Designing a minibinder for a TIGR02646 family protein

The target is a TIGR02646 family protein from Betaproteobacteria.

Target sequence: MIKLNKLTVPPEIAEKIRQRQQHYNELDAKGEQIPDSLASAYKAPEVKELLRCETAEKCAYCESKISHVDYGDVEHLLPKSKFPQLRYSYENLTYTCSVCNTKKGDFFDAQTPLLNPYKDKPEDHLMAVGSMIFFIPGSDRGLVTQKRLALNRSNLVERRGERLESVATLIDQIARTKTSAIREVLLHELKEECEASEEYAFVVRTYVEAVLPWIN

Starting binder: MRLELYEENTDAFLRYIEDAFEDMFDENPESKKKLLDREADYFLFFFPELKGNKAFKELVERLRKRL

Backbone model:
Amino acid sequence: MIKLNKLTVPPEIAEKIRQRQQHYNELDAKGEQIPDSLASAYKAPEVKELLRCETAEKCAYCESKISHVDYGDVEHLLPKSKFPQLRYSYENLTYTCSVCNTKKGDFFDAQTPLLNPYKDKPEDHLMAVGSMIFFIPGSDRGLVTQKRLALNRSNLVERRGERLESVATLIDQIARTKTSAIREVLLHELKEECEASEEYAFVVRTYVEAVLPWIN
Amino acid sequence: MRLELYEENTDAFLRYIEDAFEDMFDENPESKKKLLDREADYFLFFFPELKGNKAFKELVERLRKRL
């Protein structure tokens, strides 16, 4: 999980969102059944595309590249079952893999809510040790997030470790290179591996930061 | 850094490590020994004070026997 930023919604999309929320609120206040087409309208293709851009096609929670392994899903940061007034709110939507979505379910705890990658600094609550994600001691929100989302499920630990092995190969190459110009190119490539658009950037950044003092 | 909170409480630190490793013990049995051994090596890299720690070695060996 890394820090994310919300995109500005185009006015035509923002107006559709407002109309969907207003229509939902009117039907709900009357006790009327919500049509399936309205109930799922928060997943509209134009909304989903904006959310995919925000996450660089990664799951907002586990950072897996969704286009390669799963269909991505539009997810509520605060669950729609408990926050119906936020059902269509763009600020309450993100892009996730099916596993993180299923693990999260409709979970909400007012005392210890899950981390929100758009509002919280994940590095204040979570830390990486190699390919595993740990909660920072004393962070109840880090604990709940790590456990509820199963961020150390074996498939994630395996994939994050494969990513780190690839990065470790580049680090070894830098350590063996004595030519200044070549070393600068390789150090630039190493910085690119830490970009928010790269898979599992949280564990990669932690690993690179720990190793850089030994290779400079 | 953040792990300085555990410097004075080795037992709490080992429980914290064990709890996280148990999350890897899902219904998918393949490659778990490799994952355990690799992650134990990362712990020794990030926490060199665990090198030669008997309680950490015993923890890793206990987890290996469950696989």
């Amino acid at each position: 999980m890394i820090k994310l930023n919300k995109l500005t919604v185009p006015p035509e999309i923002a107006e559709k969102i407002r109309q969907r929320q207003q229509h939902y609120n009117e039907l709900d206040a009357k006790g009327e059944q919500i049509p399936d087409s309205l109930a799922s309208a928060y997943k509209a293709p134009e909304v989903k595309e904006l959310l995919r851009c925000e996450t660089a096609e990664k799951c907002a929670y586990c950072e897996s590249k969704i286009s390669h392994v799963d269909y991505g899903d539009v997810e509520h940061l605060l669950p729609k079952s408990k926050f119906p007034q936020l059902r269509y709110s763009y600020e309450n939507l993100t892009y996730t893999c099916s596993v993180c979505n299923t693990k999260k379910g409709d979970f909400f705890d007012a005392q210890t809510p899950l981390l929100n990658p758009y509002k919280d600094k994940p590095e204040d609550h979570l830390m990486a040790v190699g390919s595993m994600i740990f909660f920072i001691p004393g962070s109840d929100r880090g604990l709940v997030t790590q456990k509820r989302l199963a961020l150390n499920r074996s498939n994630l630990v395996e994939r994050r470790g494969e990513r780190l092995e690839s990065v470790a190969t580049l680090i070894d190459q830098i350590a063996r290179t004595k030519t200044s110009a070549i070393r600068e190119v390789l150090l630039h490539e190493l910085k690119e591996e830490c970009e928010a658009s790269e898979e599992y950037a949280f564990v990669v950044r932690t690993y690179v930061e720990a190793v850089l003092p030994w290779i400079n | 850094m953040r792990l300085e909170l555990y410097e004075e409480n080795t037992d709490a630190f080992l429980r914290y490590i064990e709890d996280a490793f148990e999350d890897m013990f899902d219904e998918n049995p393949e490659s778990k020994k490799k994952l355990l051994d690799r992650e134990a090596d990362y712990f020794l890299f990030f926490f060199p004070e665990l090198k030669g720690n008997k309680a950490f070695k015993e923890l890793v060996e206990r987890l290996r026997k469950r696989l």

All structures here are computer models of the complex, and every binding outcome is a prediction rather than a measurement.

1. I17F/M24T/Y42N is predicted to weaken binding greatly relative to the starting binder, our first baseline. In the binder's second helix, Y42 lies against target G130, L164 and Y207, whereas the small, polar N42 reaches only G130. In the first helix, F17 settles against target F134, and T24 keeps V157 while adding N152. The lost aromatic packing is a plausible cause, though the changes are not tested separately.

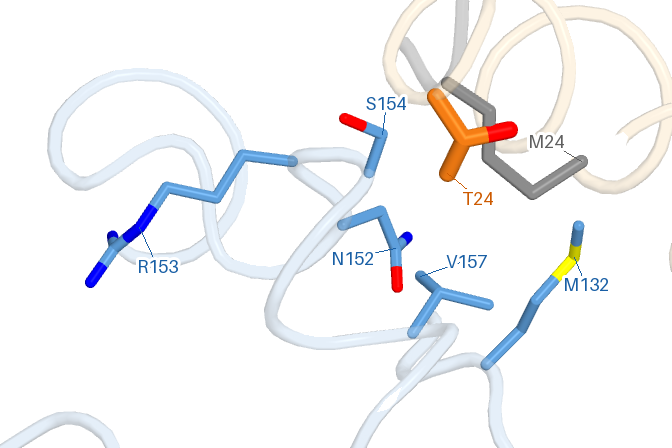
M24T near target N152 and V157, with the old side chain gray, the new one orange and target residues blue. Only one of the repeated predictions is pictured each time, with dashes for its possible hydrogen bonds; the text counts only contacts that most of the models share.

2. R38Y/F43W brings a large predicted weakening of binding. Binder R38 forms a salt bridge with target E165, hydrogen-bonds to the V157 backbone and rests against G161. Uncharged Y38 only grazes E165. The bulkier W43 keeps target V129 but trades F134 for M132, so either change could be costly.

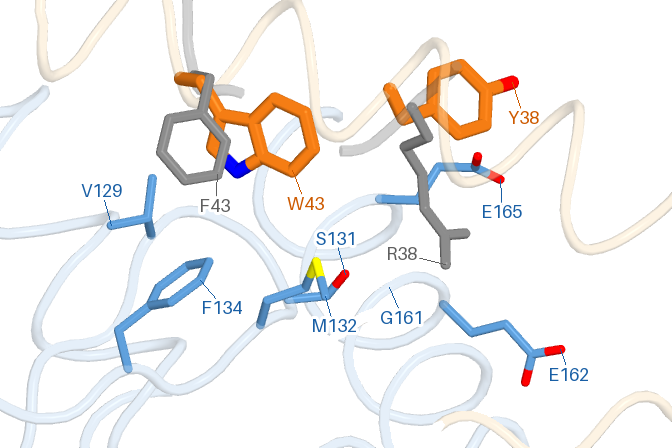
R38Y and F43W with target V129, M132, F134, G161 and E165.

3. With R38A/F46Y, binding is predicted to weaken. Alanine is too short to replace any of the arginine's interactions. Y46 stays against target V129, Y207 and A210 but loses T206, and its hydroxyl may suit this largely nonpolar patch poorly.

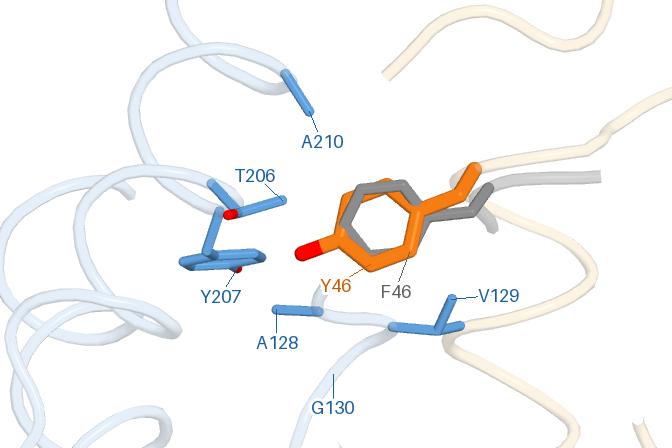
F46Y among target V129, T206, Y207 and A210.

4. L3A/D19K is also predicted to weaken binding. Both positions lie in the first helix. A3 gives up the leucine's contact with target M127, while K19 replaces a salt bridge to target K147 with a positive charge beside another positive charge, a likely penalty.

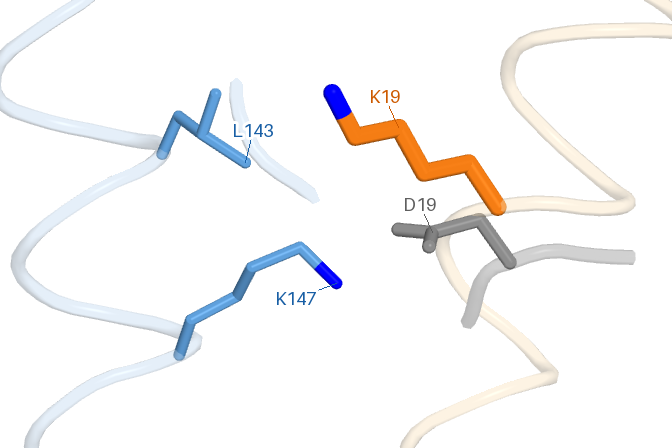
D19K beside target L143 and K147.

5. R38V/E39W/F45L is predicted to weaken binding sharply. V38 makes no lasting target contact. W39 lies against target M132 and F134 but lacks the glutamate's hydrogen bonds to the S131 side chain and backbone. L45 retains target A210 and V211 and adds Y207. The binder shifts and loses its D19 salt bridge, suggesting that added greasy contact does not replace these polar anchors.

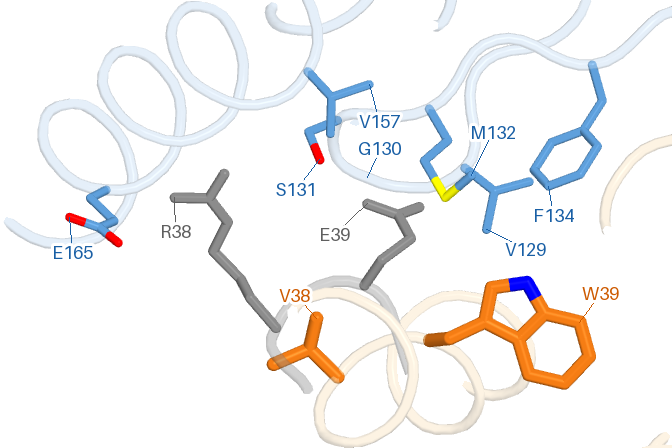
E39W and R38V with target S131, M132, F134, V157 and E165.

6. For A20Q/D23A, the prediction is weaker binding. Q20 touches target F134 just as alanine does, but A23 loses the packing and salt bridge that D23 provides at target K147. Removing that charge may matter, as may placing a larger, polar side chain against an aromatic ring.

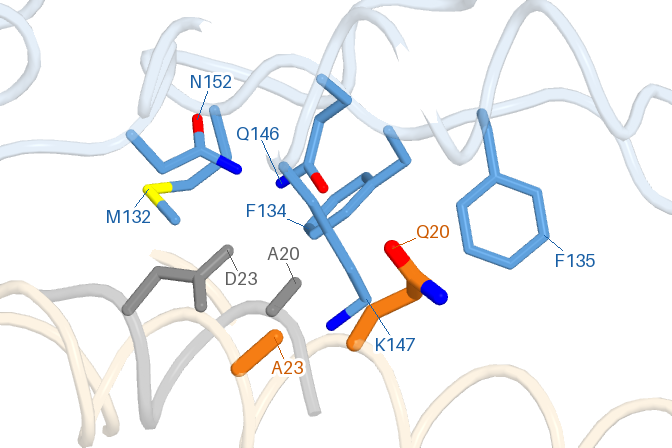
A20Q and D23A near target F134 and K147.

7. R2K/A20Y is predicted to weaken binding. K2 loses the arginine's contact with target I136. Y20 leaves F134 for target M132, N152 and V157, while binder M24 loses its own hold on V157. The large ring may be displacing a neighbor more than filling empty space.

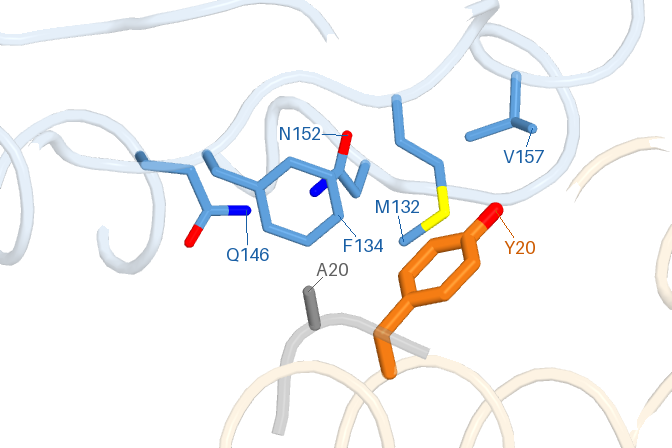
A20Y with target M132, F134, N152 and V157.

8. Weaker binding is predicted for R38E/E39Y/Y42W. E38 puts a negative charge where arginine pairs with target E165, and it finds no stable partner. Y39 preserves hydrogen bonding to target S131 and adds one to the M132 backbone, while W42 keeps G130 and Y207 but loses L164. The binder also repositions and breaks its D19 salt bridge, so the cause is hard to localize.

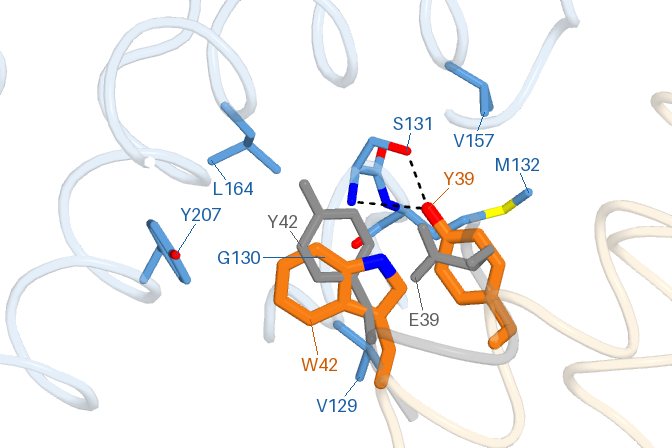
E39Y and Y42W with target G130, S131, M132, L164 and Y207.

9. L3I/D19E/S31G is predicted to leave binding about the same, and the starting binder remains the baseline. E19 preserves the salt bridge to target K147. I3 loses target M127, and G31 loses a faint contact with E158. Set beside variant 4, this suggests that the charge at position 19 matters more than the packing at position 3.

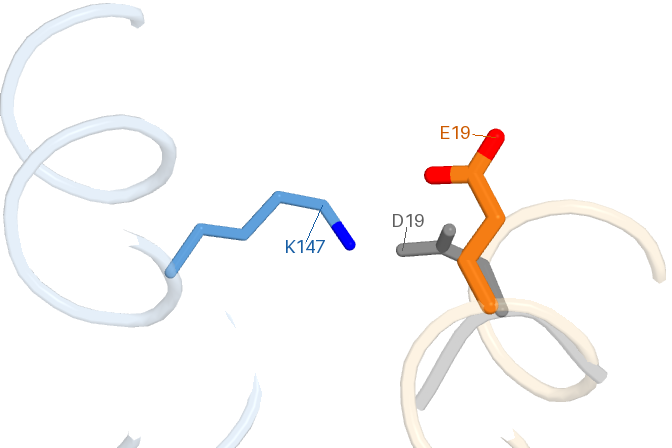
D19E beside target K147.

10. D26E/F45M/F47W is predicted to weaken binding. Neither acid at loop position 26 holds on to the target, and W47 contacts target V129 as F47 does. Flexible M45 keeps V211 but exchanges A210 for Y207. A rigid ring may fit this target helix better, although such small differences do not settle the cause.

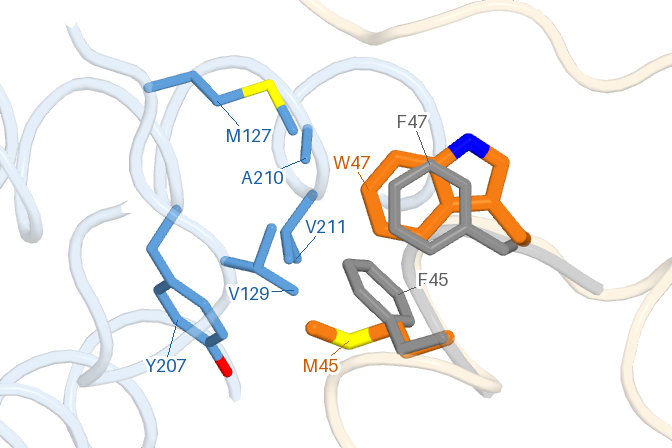
F45M and F47W with target V129, Y207, A210 and V211.

11. A12Q/K32L is predicted to strengthen binding and becomes the baseline. Q12, in the first helix, has no persistent target contact, and L32, in the second, only brushes target S154. Binder Y16 even loses its contact with F134 and its hydrogen bond to the F135 backbone. The contacts do not explain the gain, which might come from the binder's own helices.

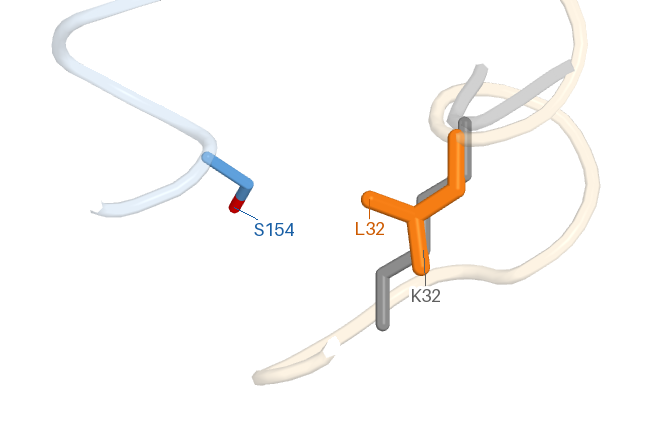
K32L near target S154.

12. Adding L3K/E27Q to the new baseline is predicted to weaken binding. K3 makes only glancing contact with target M127. In the loop between the helices, Q27 gains a hydrogen bond to the target S154 backbone, but neighboring binder D26 loses its bonds to that serine. The exchange may be unfavorable, so a new hydrogen bond should be weighed against those that disappear.

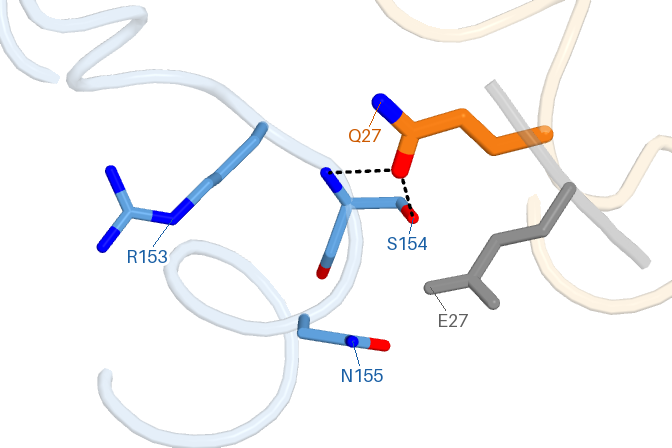
E27Q beside target R153, S154 and N155.

13. With L3K/Y6F/Y16E, binding is predicted to strengthen, and this variant takes over as the baseline. K3 has no lasting target contact, and F6 gives up the tyrosine's packing against target M127 and P137. E16 keeps target F135, adds F134, and hydrogen-bonds to Q146 and the F135 backbone. Binder N9 and Q12 also engage the target, while D23 loses its salt bridge. A better polar fit at position 16 is a reasonable explanation, but it is not isolated.

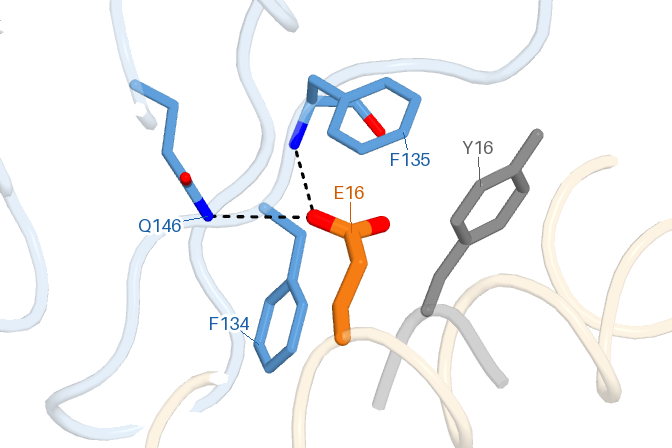
Y16E with target F134, F135 and Q146.

14. M1S/L5I/D19E is predicted to strengthen binding further and is carried forward as the baseline. Position 1 stays clear of the target. Branched I5 keeps target P137 and exchanges I136 for M127. E19 maintains the salt bridge to K147, which binder E16 now joins, although E16 and Q12 lose their hydrogen bonds to the F135 backbone. Since D19E also appears in the neutral variant 9, any benefit from it may depend on having E16 nearby.

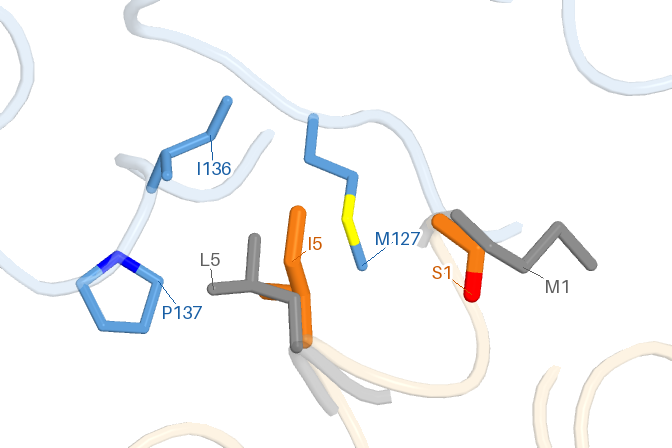
L5I and M1S with target M127, I136 and P137.

15. A large weakening of binding is predicted for I5S/E27Y/F47Y. Small, polar S5 loses target M127 and hardly reaches P137. Y27 replaces the glutamate's hydrogen bond to S154 with simple packing, and Y47 keeps V129. Binder R38 also loses a hydrogen bond to the E158 backbone. The missing hydrophobic contact at position 5 is one likely contributor.

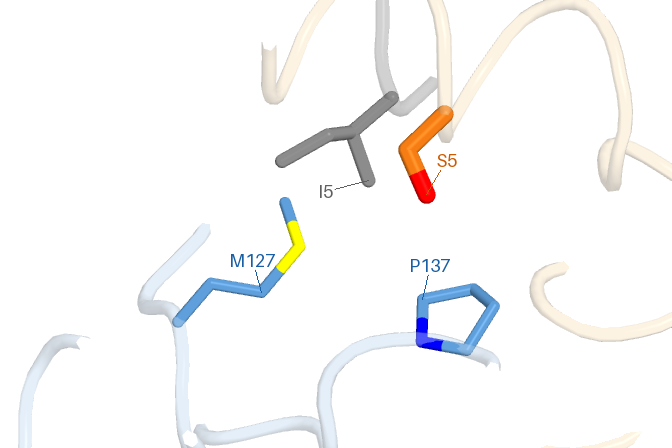
I5S near target M127 and P137.

16. S31Y/F43L is predicted to weaken binding substantially. Y31 gains a hydrogen bond to the target S154 backbone and lies against E158, which binder L35 no longer touches. L43 keeps target V129 but loses F134, and the E16 salt bridge disappears. As in variant 2, replacing F43 costs the F134 contact, suggesting that phenylalanine has the shape needed to span V129 and F134.

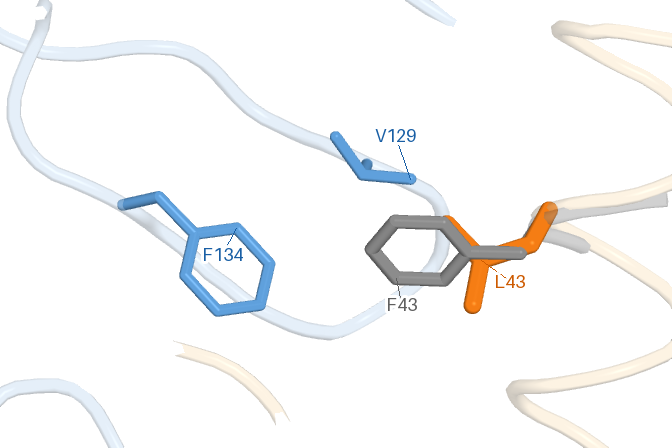
F43L with target V129 and F134.

The best design is variant 14, which carries M1S/L3K/L5I/Y6F/A12Q/Y16E/D19E/K32L. It is predicted to bind far more strongly than the starting binder, and its interface is modeled with confidence.

Final binder: SRKEIFEENTDQFLREIEEAFEDMFDENPESLKKLLDREADYFLFFFPELKGNKAFKELVERLRKRL

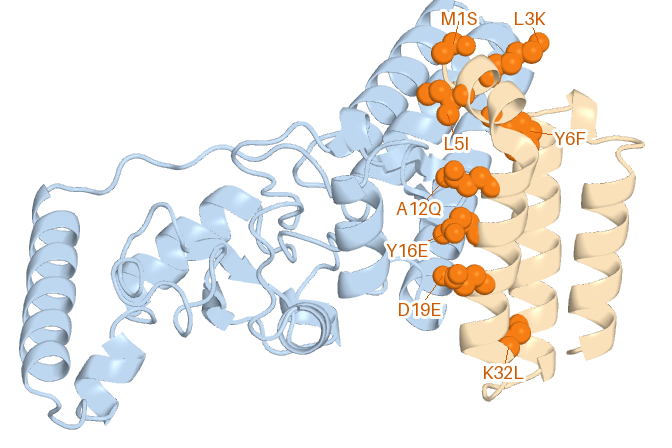
The final complex, with the target pale blue, the binder pale orange and side chains that differ from the start as orange spheres.

Because the changes come in groups, the lessons for single positions are inferences. The predictions favor keeping the aromatic face of the binder's second helix: Y42 against target G130, L164 and Y207, F43 across V129 and F134, and F45, F46 and F47 over the patch formed by V129, Y207, A210 and V211. Beside these, they favor the long, positive R38 to reach target E165 and the V157 and E158 backbone, and E39 to hydrogen-bond with S131.

Along the first helix, the predictions favor a hydrophobic side chain such as isoleucine at position 5, against target M127 and P137, and acids at 16 and 19, facing K147. Binder F13, I17 and F21 supply nonpolar packing around target M132 and F134, and loop residue E27 hydrogen-bonds to S154. Position 3 appears more tolerant. The changes to avoid are replacing R38, putting a positive charge at 19, enlarging A20, placing small polar residues at 5 or 42, and substituting the second helix's aromatics, even with other rings.